Researcher: The site on this phosphopantetheine-binding protein from Paenibacillus mixes greasy side chains with charged ones, mostly acidic. A binder has to displace water from that surface without leaving buried charges unpartnered.

The target is: MSETKQRLLNLLQENNLIKESDIPSIDEKGLTTLGINSLTFVKIIVLIEEEFNIVFEDMELNFELFSSLEEIVTMIERKL

The starting nanobody is: QVQLQESGGGLVQAGGSLRLSCAASGNIDNIIYRGWYRQAPGKEREFVASIIRRDRTFYADSVKGRFTISRDNAKNTVYLQMNSLKPEDTAVYYCAVGVRRAGLPYRTEDYWGQGTQVTVSS

Modelled complex:
Amino acid sequence: MSETKQRLLNLLQENNLIKESDIPSIDEKGLTTLGINSLTFVKIIVLIEEEFNIVFEDMELNFELFSSLEEIVTMIERKL
Amino acid sequence: QVQLQESGGGLVQAGGSLRLSCAASGNIDNIIYRGWYRQAPGKEREFVASIIRRDRTFYADSVKGRFTISRDNAKNTVYLQMNSLKPEDTAVYYCAVGVRRAGLPYRTEDYWGQGTQVTVSS
């Protein structure tokens, strides 16, 4: 597991956005199947930008982009 | 450690306007997001609007074009301008902030206000 992926999972878990019990299956489920909605989507964006000191562009901010954990990790790493 | 005080709610006719305010006090260093949420009777709390770093804003689809979030850093206050109000906007409106504390990796502390009632009559 990459350092970026581990940091992202820690971030989500410590903010009660995913359950510890979901971590083993999170690659298969993605974040959208774990209950991300408009309430939590903005919070997740903010948390990622703060943790990694990055800024998402407006075109990157769509709900479908966050359907895959690997896509989120790839996007984060591209901006580091 | 953070206290939030909402104001500006009330009774208004459909089509009218209200402006909500939320003043933050206490240990308010490092607020990383500010937002408005609402809860109608018998429904779950839902997102309305937020303002984050660099004054980027997000809105629920149901309020886009009618509501505007803004802030005044000198007063540590966030505002929600609500125009073209509909009976469906009737709810208790809550402000919330997320604070990042040094020494707590990853963790953000969320604080909520007590809520202010908005009632829109038809």

Modeller: Every structure and change in binding here comes from computation, with nothing measured. Numbering runs sequentially along each chain, not by an antibody scheme.

Researcher: Binder R56, in CDR2, forms a salt bridge with target E49, while T108, in CDR3, touches target L47 and has a backbone hydrogen bond to N15. Is the R56M/T108Q variant going to bind worse?

Modeller: Yes, it is predicted to bind far worse, with no reliable pose. The lost charge may matter, but either substitution could be responsible.

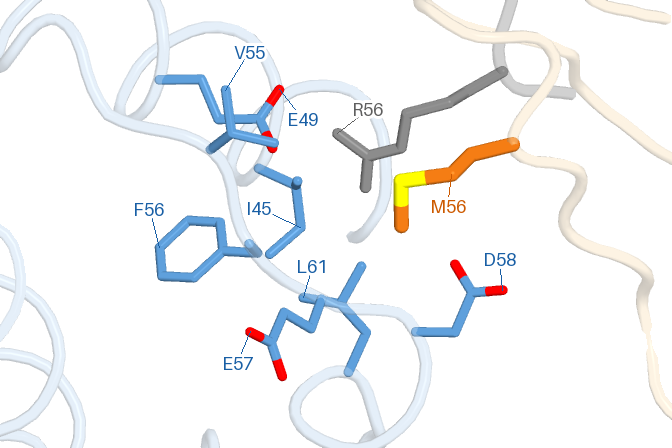
R56M near target E49 and F56, with the old side chain gray, the new one orange and target residues blue. In every panel, a dashed line is a polar contact in that particular model; only those that persist from model to model count as bonds in the text.

Researcher: Classify R56H, which replaces only that partner of target E49, as affinity-enhancing, affinity-reducing or neutral.

Modeller: Strongly affinity-reducing, by prediction. The pose is uncertain, but a short, mostly neutral histidine probably cannot replace arginine's salt bridge.

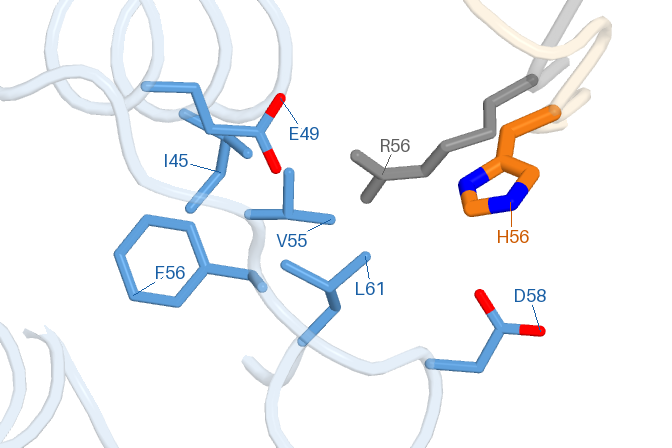
R56H near target E49 and D58.

Researcher: Binder Y33, in CDR1, rests against target K43 and V46. Would you expect Y33T to loosen the hold?

Modeller: Yes, the predicted hold loosens. No clear pose emerges, though threonine is plausibly too small to cover the same surface.

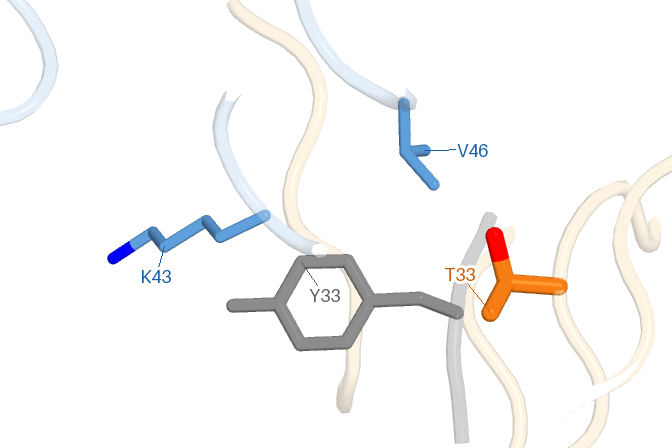
Y33T beside target K43 and V46.

Researcher: Y33R/R54M replaces that tyrosine and a CDR2 arginine that grazes target V55. Identify the impact on binding strength.

Modeller: Computed strength decreases sharply, and the placement is unresolved. Arginine beside target K43 might be repelled, although its effect is not isolated.

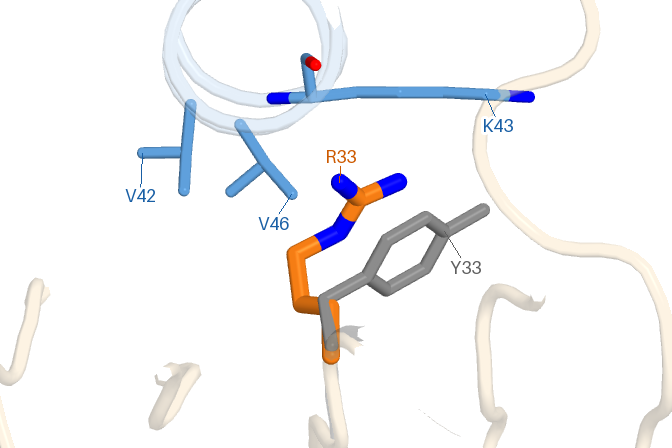
Y33R laid onto the earlier pose, near target V42, K43 and V46.

Researcher: R56Y puts a ring in place of the bridge to target E49. Can it out-bind the running best?

Modeller: No, it is predicted to fall short, without a dependable pose. Bulk apparently does not make up for charge.

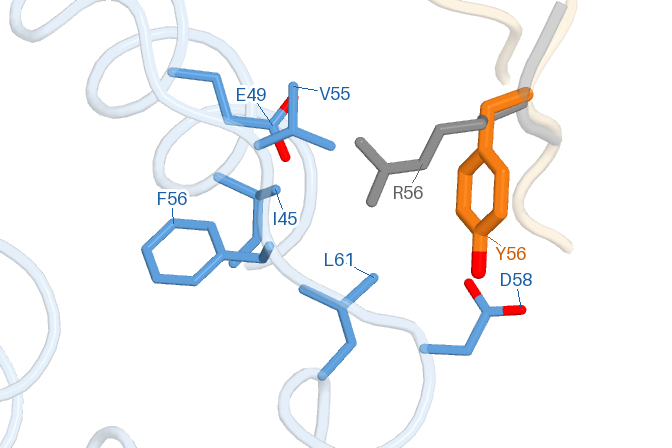
R56Y laid onto the earlier pose, near target E49 and L61.

Researcher: Y33R/R56F changes both the ring against target K43 and V46 and the partner of E49. Does it strengthen binding?

Modeller: No, modelled binding gets much weaker. New contacts cannot be assigned; lost packing and lost charge may both contribute.

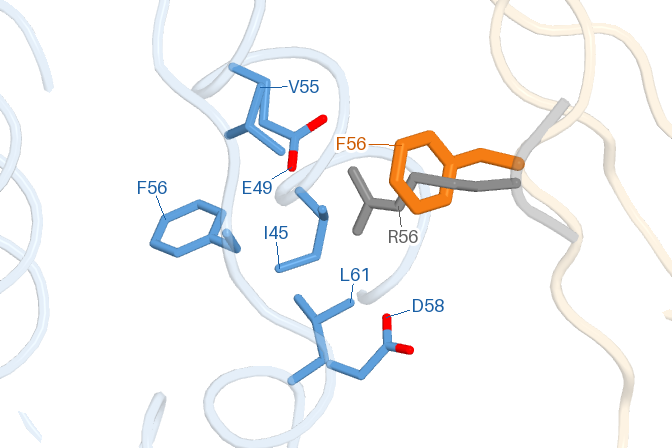
R56F laid onto the earlier pose, near target E49 and F56.

Researcher: R54E/T108I alters the arginine grazing target V55 and the threonine against target N15 and L47. Is this variant going to bind worse?

Modeller: No, it is predicted to bind far better and becomes the running best. Binder I108 lies against target K43, V46 and L47, with backbone hydrogen bonds to N15 and K43, while binder E54 has no lasting contact. Elsewhere, packing appears on target L39, V42 and L11, though binder R100 loses its bridge to target E51. Isoleucine filling a greasy patch is a likely explanation, but the substitutions come together.

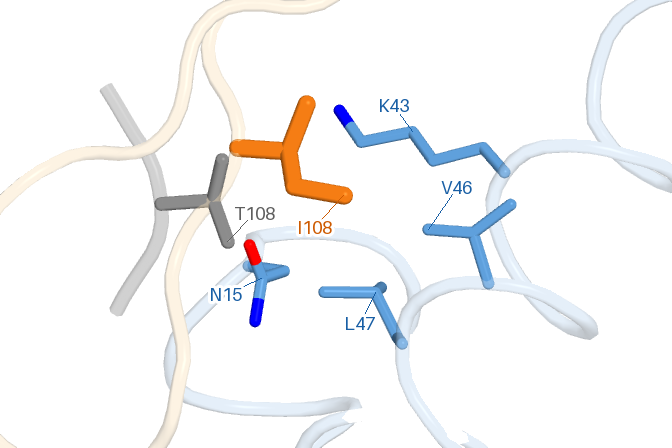
T108I among target N15, K43, V46 and L47.

Researcher: In that design, CDR1's I32 touches target V46, and CDR3's D110 pairs with target K43. How would you classify I32H/D110L for affinity?

Modeller: As strongly affinity-reducing in the prediction, with no trustworthy pose. Leucine may leave the target lysine unpartnered, and histidine may cost packing.

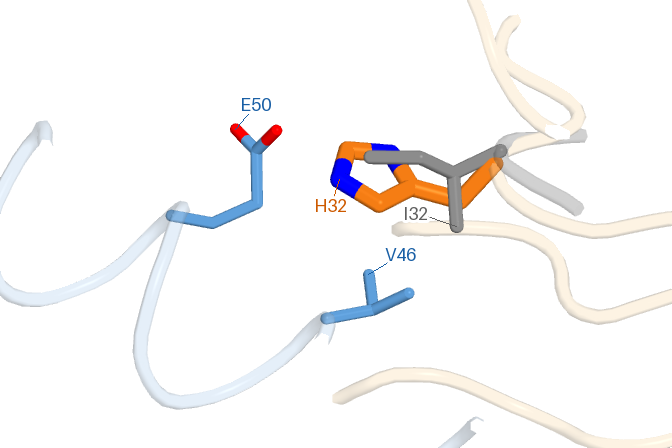
I32H laid onto the earlier pose, near target V46 and E50.

Researcher: Would you expect I32R alone, replacing that contact with target V46, to loosen the hold?

Modeller: No, it tightens the predicted hold and is carried forward. Binder R32 forms a salt bridge with target E50, suggesting that a long, positive side chain suits this acidic edge. The gain comes despite binder D61 now lying near the like-charged target E64.

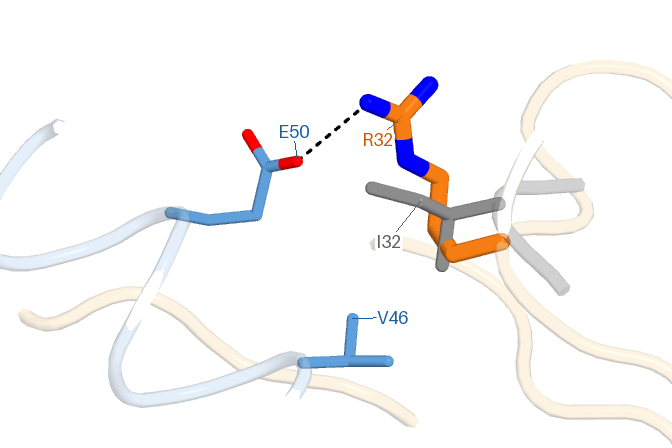
I32R beside target V46 and E50.

Researcher: Binder R56 still pairs with target E49. Identify the impact of R56V on binding strength.

Modeller: Predicted strength decreases greatly. Valine only brushes target D58 and L61, and binder F47 and I52 lose contact with target V42. The missing charge again seems the likeliest cause.

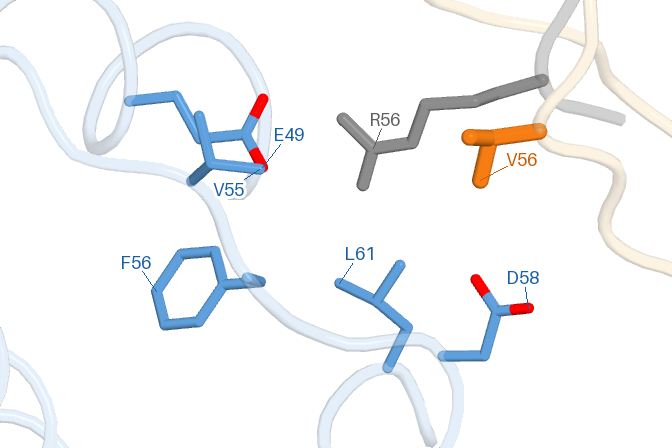
R56V near target E49, D58 and L61.

Researcher: Binder Y33 now covers target V42, K43 and V46, and CDR2's F58 touches target V42 and L61. Can Y33D/F58Y out-bind the running best?

Modeller: No, it falls far short in the prediction. Binder D33 keeps the target valines but loses K43, and binder Y58 keeps only target L61. Pressing a carboxylate against valines is probably costly, though F58Y may share the blame.

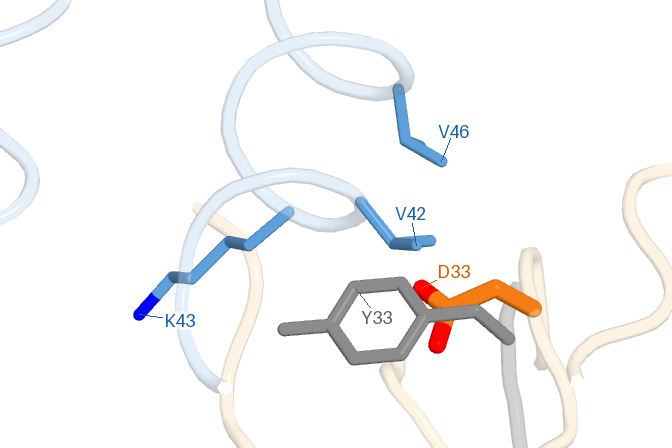
Y33D beside target V42, K43 and V46.

Researcher: Binder R32 bridges to target E50, and CDR3's R107 skims target E14, N15 and L47. Does R32H/R107E strengthen binding?

Modeller: No, computed binding gets much weaker. Histidine hydrogen-bonds to target E50 in place of the bridge, and the glutamate skims E14 and N15. Both make the binder less positive beside target acids, which plausibly hurts.

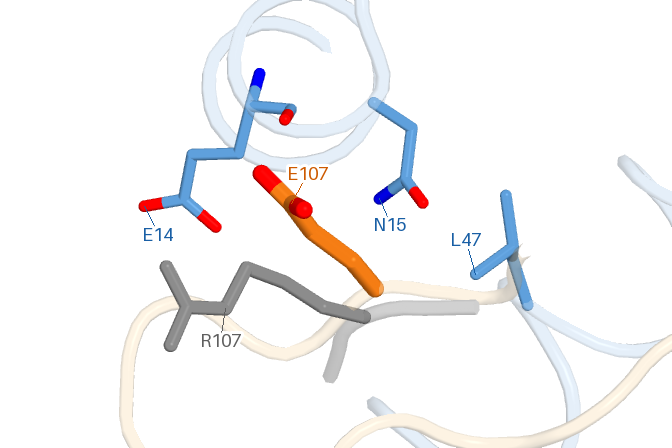
R107E near target E14, N15 and L47.

Researcher: CDR2's R53 bridges to target E49 and E50, and binder D110 to target K43. Is R53E/D110N going to bind worse?

Modeller: Yes, far worse, as modelled. Binder E53 finds no stable partner, and N110 hardly reaches target K43. Losing the salt bridges probably explains it, in unknown shares.

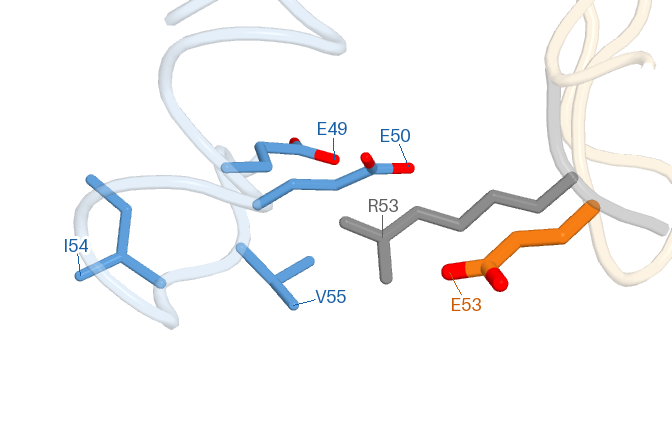
R53E near target E49 and E50.

Researcher: R53M/I108S replaces that same arginine and the isoleucine on target K43, V46 and L47. Classify its effect on affinity.

Modeller: Predicted to be strongly affinity-reducing. Without a settled pose, I can only infer that charge pairing, greasy packing or both suffer.

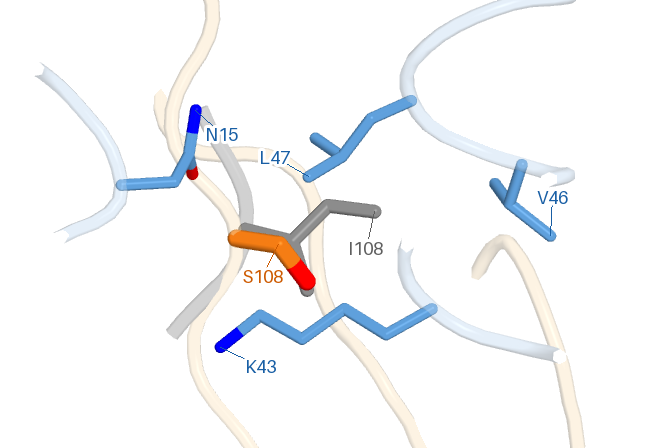
I108S among target N15, K43, V46 and L47.

Researcher: Binder F58 touches target V42 and L61. CDR3's Y106 lies against target E50 and E51, with backbone hydrogen bonds to N15 and E51. Would you expect F58I/Y106R to loosen the hold?

Modeller: No, the predicted hold tightens, and both substitutions join the running best. Binder I58 keeps target L61. Binder R106 forms salt bridges with target E14 and E51, hydrogen-bonds to N10 and retains the bond to N15. Binder R53 and R107 also gain hydrogen bonds to the target backbone. Better charge matching may explain the gain, but neither substitution is tested alone.

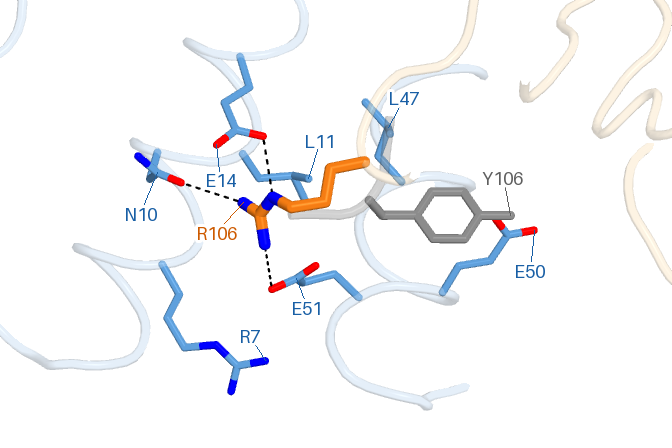
Y106R among target N10, E14 and E51.

Researcher: Here binder R56 bridges to target E49 and hydrogen-bonds to the backbone of target F56. Identify the impact of R56K.

Modeller: Predicted binding strength is essentially unaffected, so arginine stays. Lysine pairs with target D58 instead and rests on L61. Given the other replacements here, positive charge seems to matter more than the exact partner.

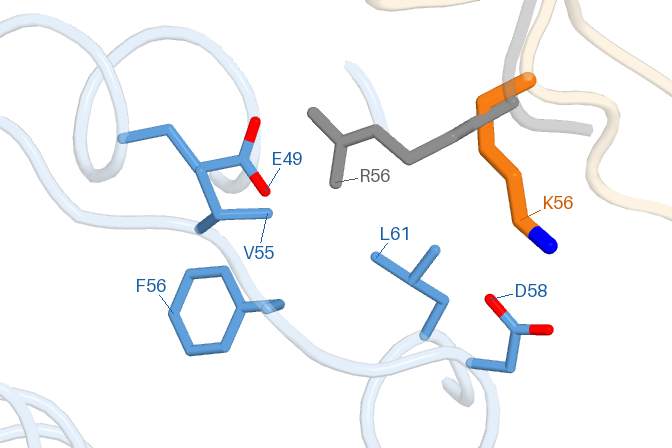
R56K near target E49, D58 and L61.

Researcher: Binder Y33 covers target V42, K43 and V46, and CDR2's S50 also touches target V42. Can Y33S/S50G out-bind the running best?

Modeller: No, it is expected to fall short. Binder S33 only grazes the target valines, and G50 makes no consistent contact. Shrinking these side chains probably leaves the greasy patch less well covered.

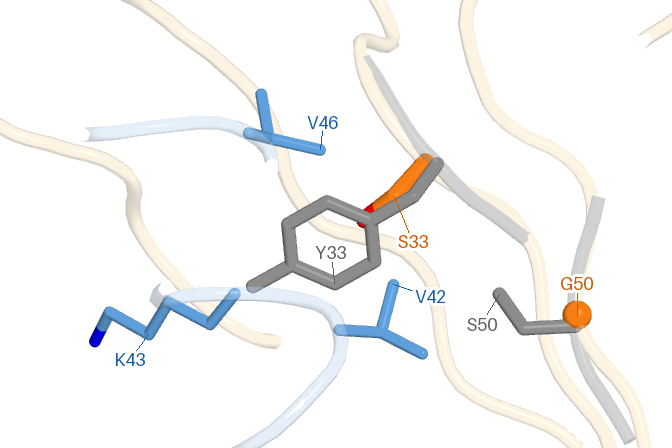
Y33S/S50G beside target V42, K43 and V46.

Researcher: CDR3's R100 now pairs with target E50, and R106 with target E14 and E51. Does R100W/R106S strengthen binding?

Modeller: No, predicted binding stays about the same, and the running best stands. Binder W100 lies against target E50, S106 hydrogen-bonds to target E51 and N15, and binder R32 and R56 gain packing. These contacts may offset the lost bridges, or the bridges may contribute little.

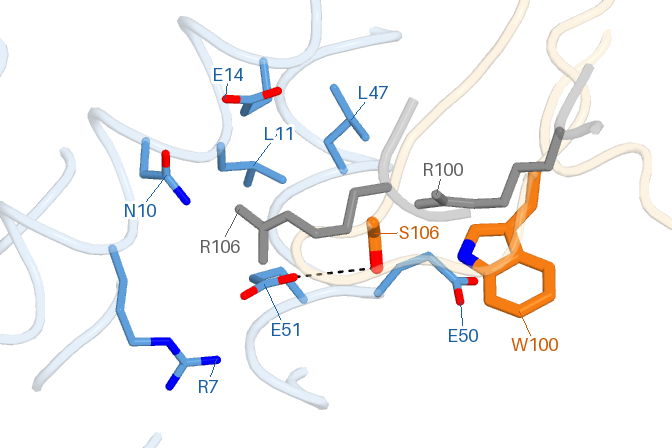
R100W/R106S near target E14, E50 and E51.

Researcher: CDR2's I52 sits against target V46. Is I52S going to bind worse?

Modeller: Yes, it is predicted to bind worse. Serine makes no lasting contact, and binder R53 loses its bonds to target E49 and I54. Isoleucine probably both covers the valine and helps position its neighbour.

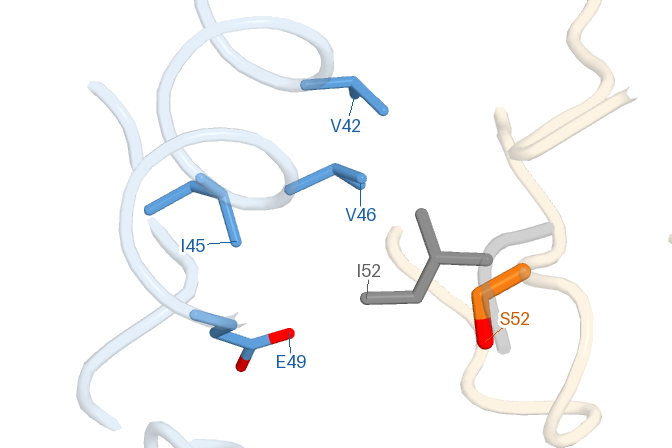
I52S near target V42, V46 and E49.

Researcher: Which design comes out best overall?

Modeller: The one carrying I32R/R54E/F58I/Y106R/T108I. It is predicted to bind far better than the start, with a confidently modelled interface.

Its sequence is: QVQLQESGGGLVQAGGSLRLSCAASGNIDNIRYRGWYRQAPGKEREFVASIIREDRTIYADSVKGRFTISRDNAKNTVYLQMNSLKPEDTAVYYCAVGVRRAGLPRRIEDYWGQGTQVTVSS

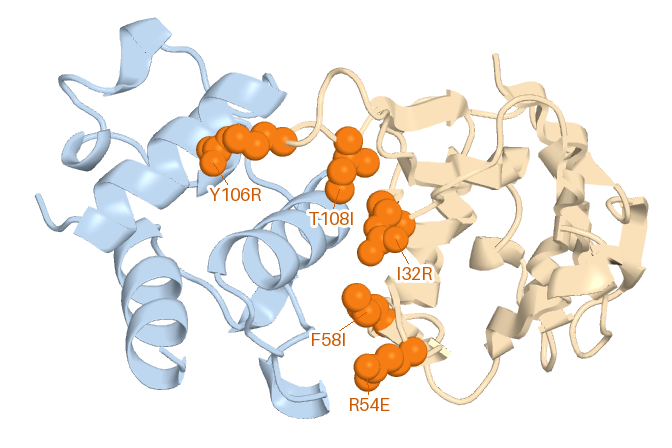
The whole final complex, with the target pale blue, the binder pale orange and side chains that differ from the start as orange spheres.

Researcher: What does this target want from a binder?

Modeller: The predictions favor substantial, uncharged side chains over target V42, V46 and L47, supplied by binder Y33, I52 and probably I108. Around that patch they favor complementary charge: binder R32 against target E50, R53 against target E49, arginine or lysine at binder position 56, and D110 against target K43. Binder R106 suits target E14 and E51, though serine there does about as well alongside binder W100.

Single substitutions support binder positions 32, 33, 52 and 56; the rest is inferred from pairs. The predictions argue against small or charged side chains over the valines, against losing the positive charge at position 56, and, less certainly, against acids at binder positions 53 and 107, which face target glutamates.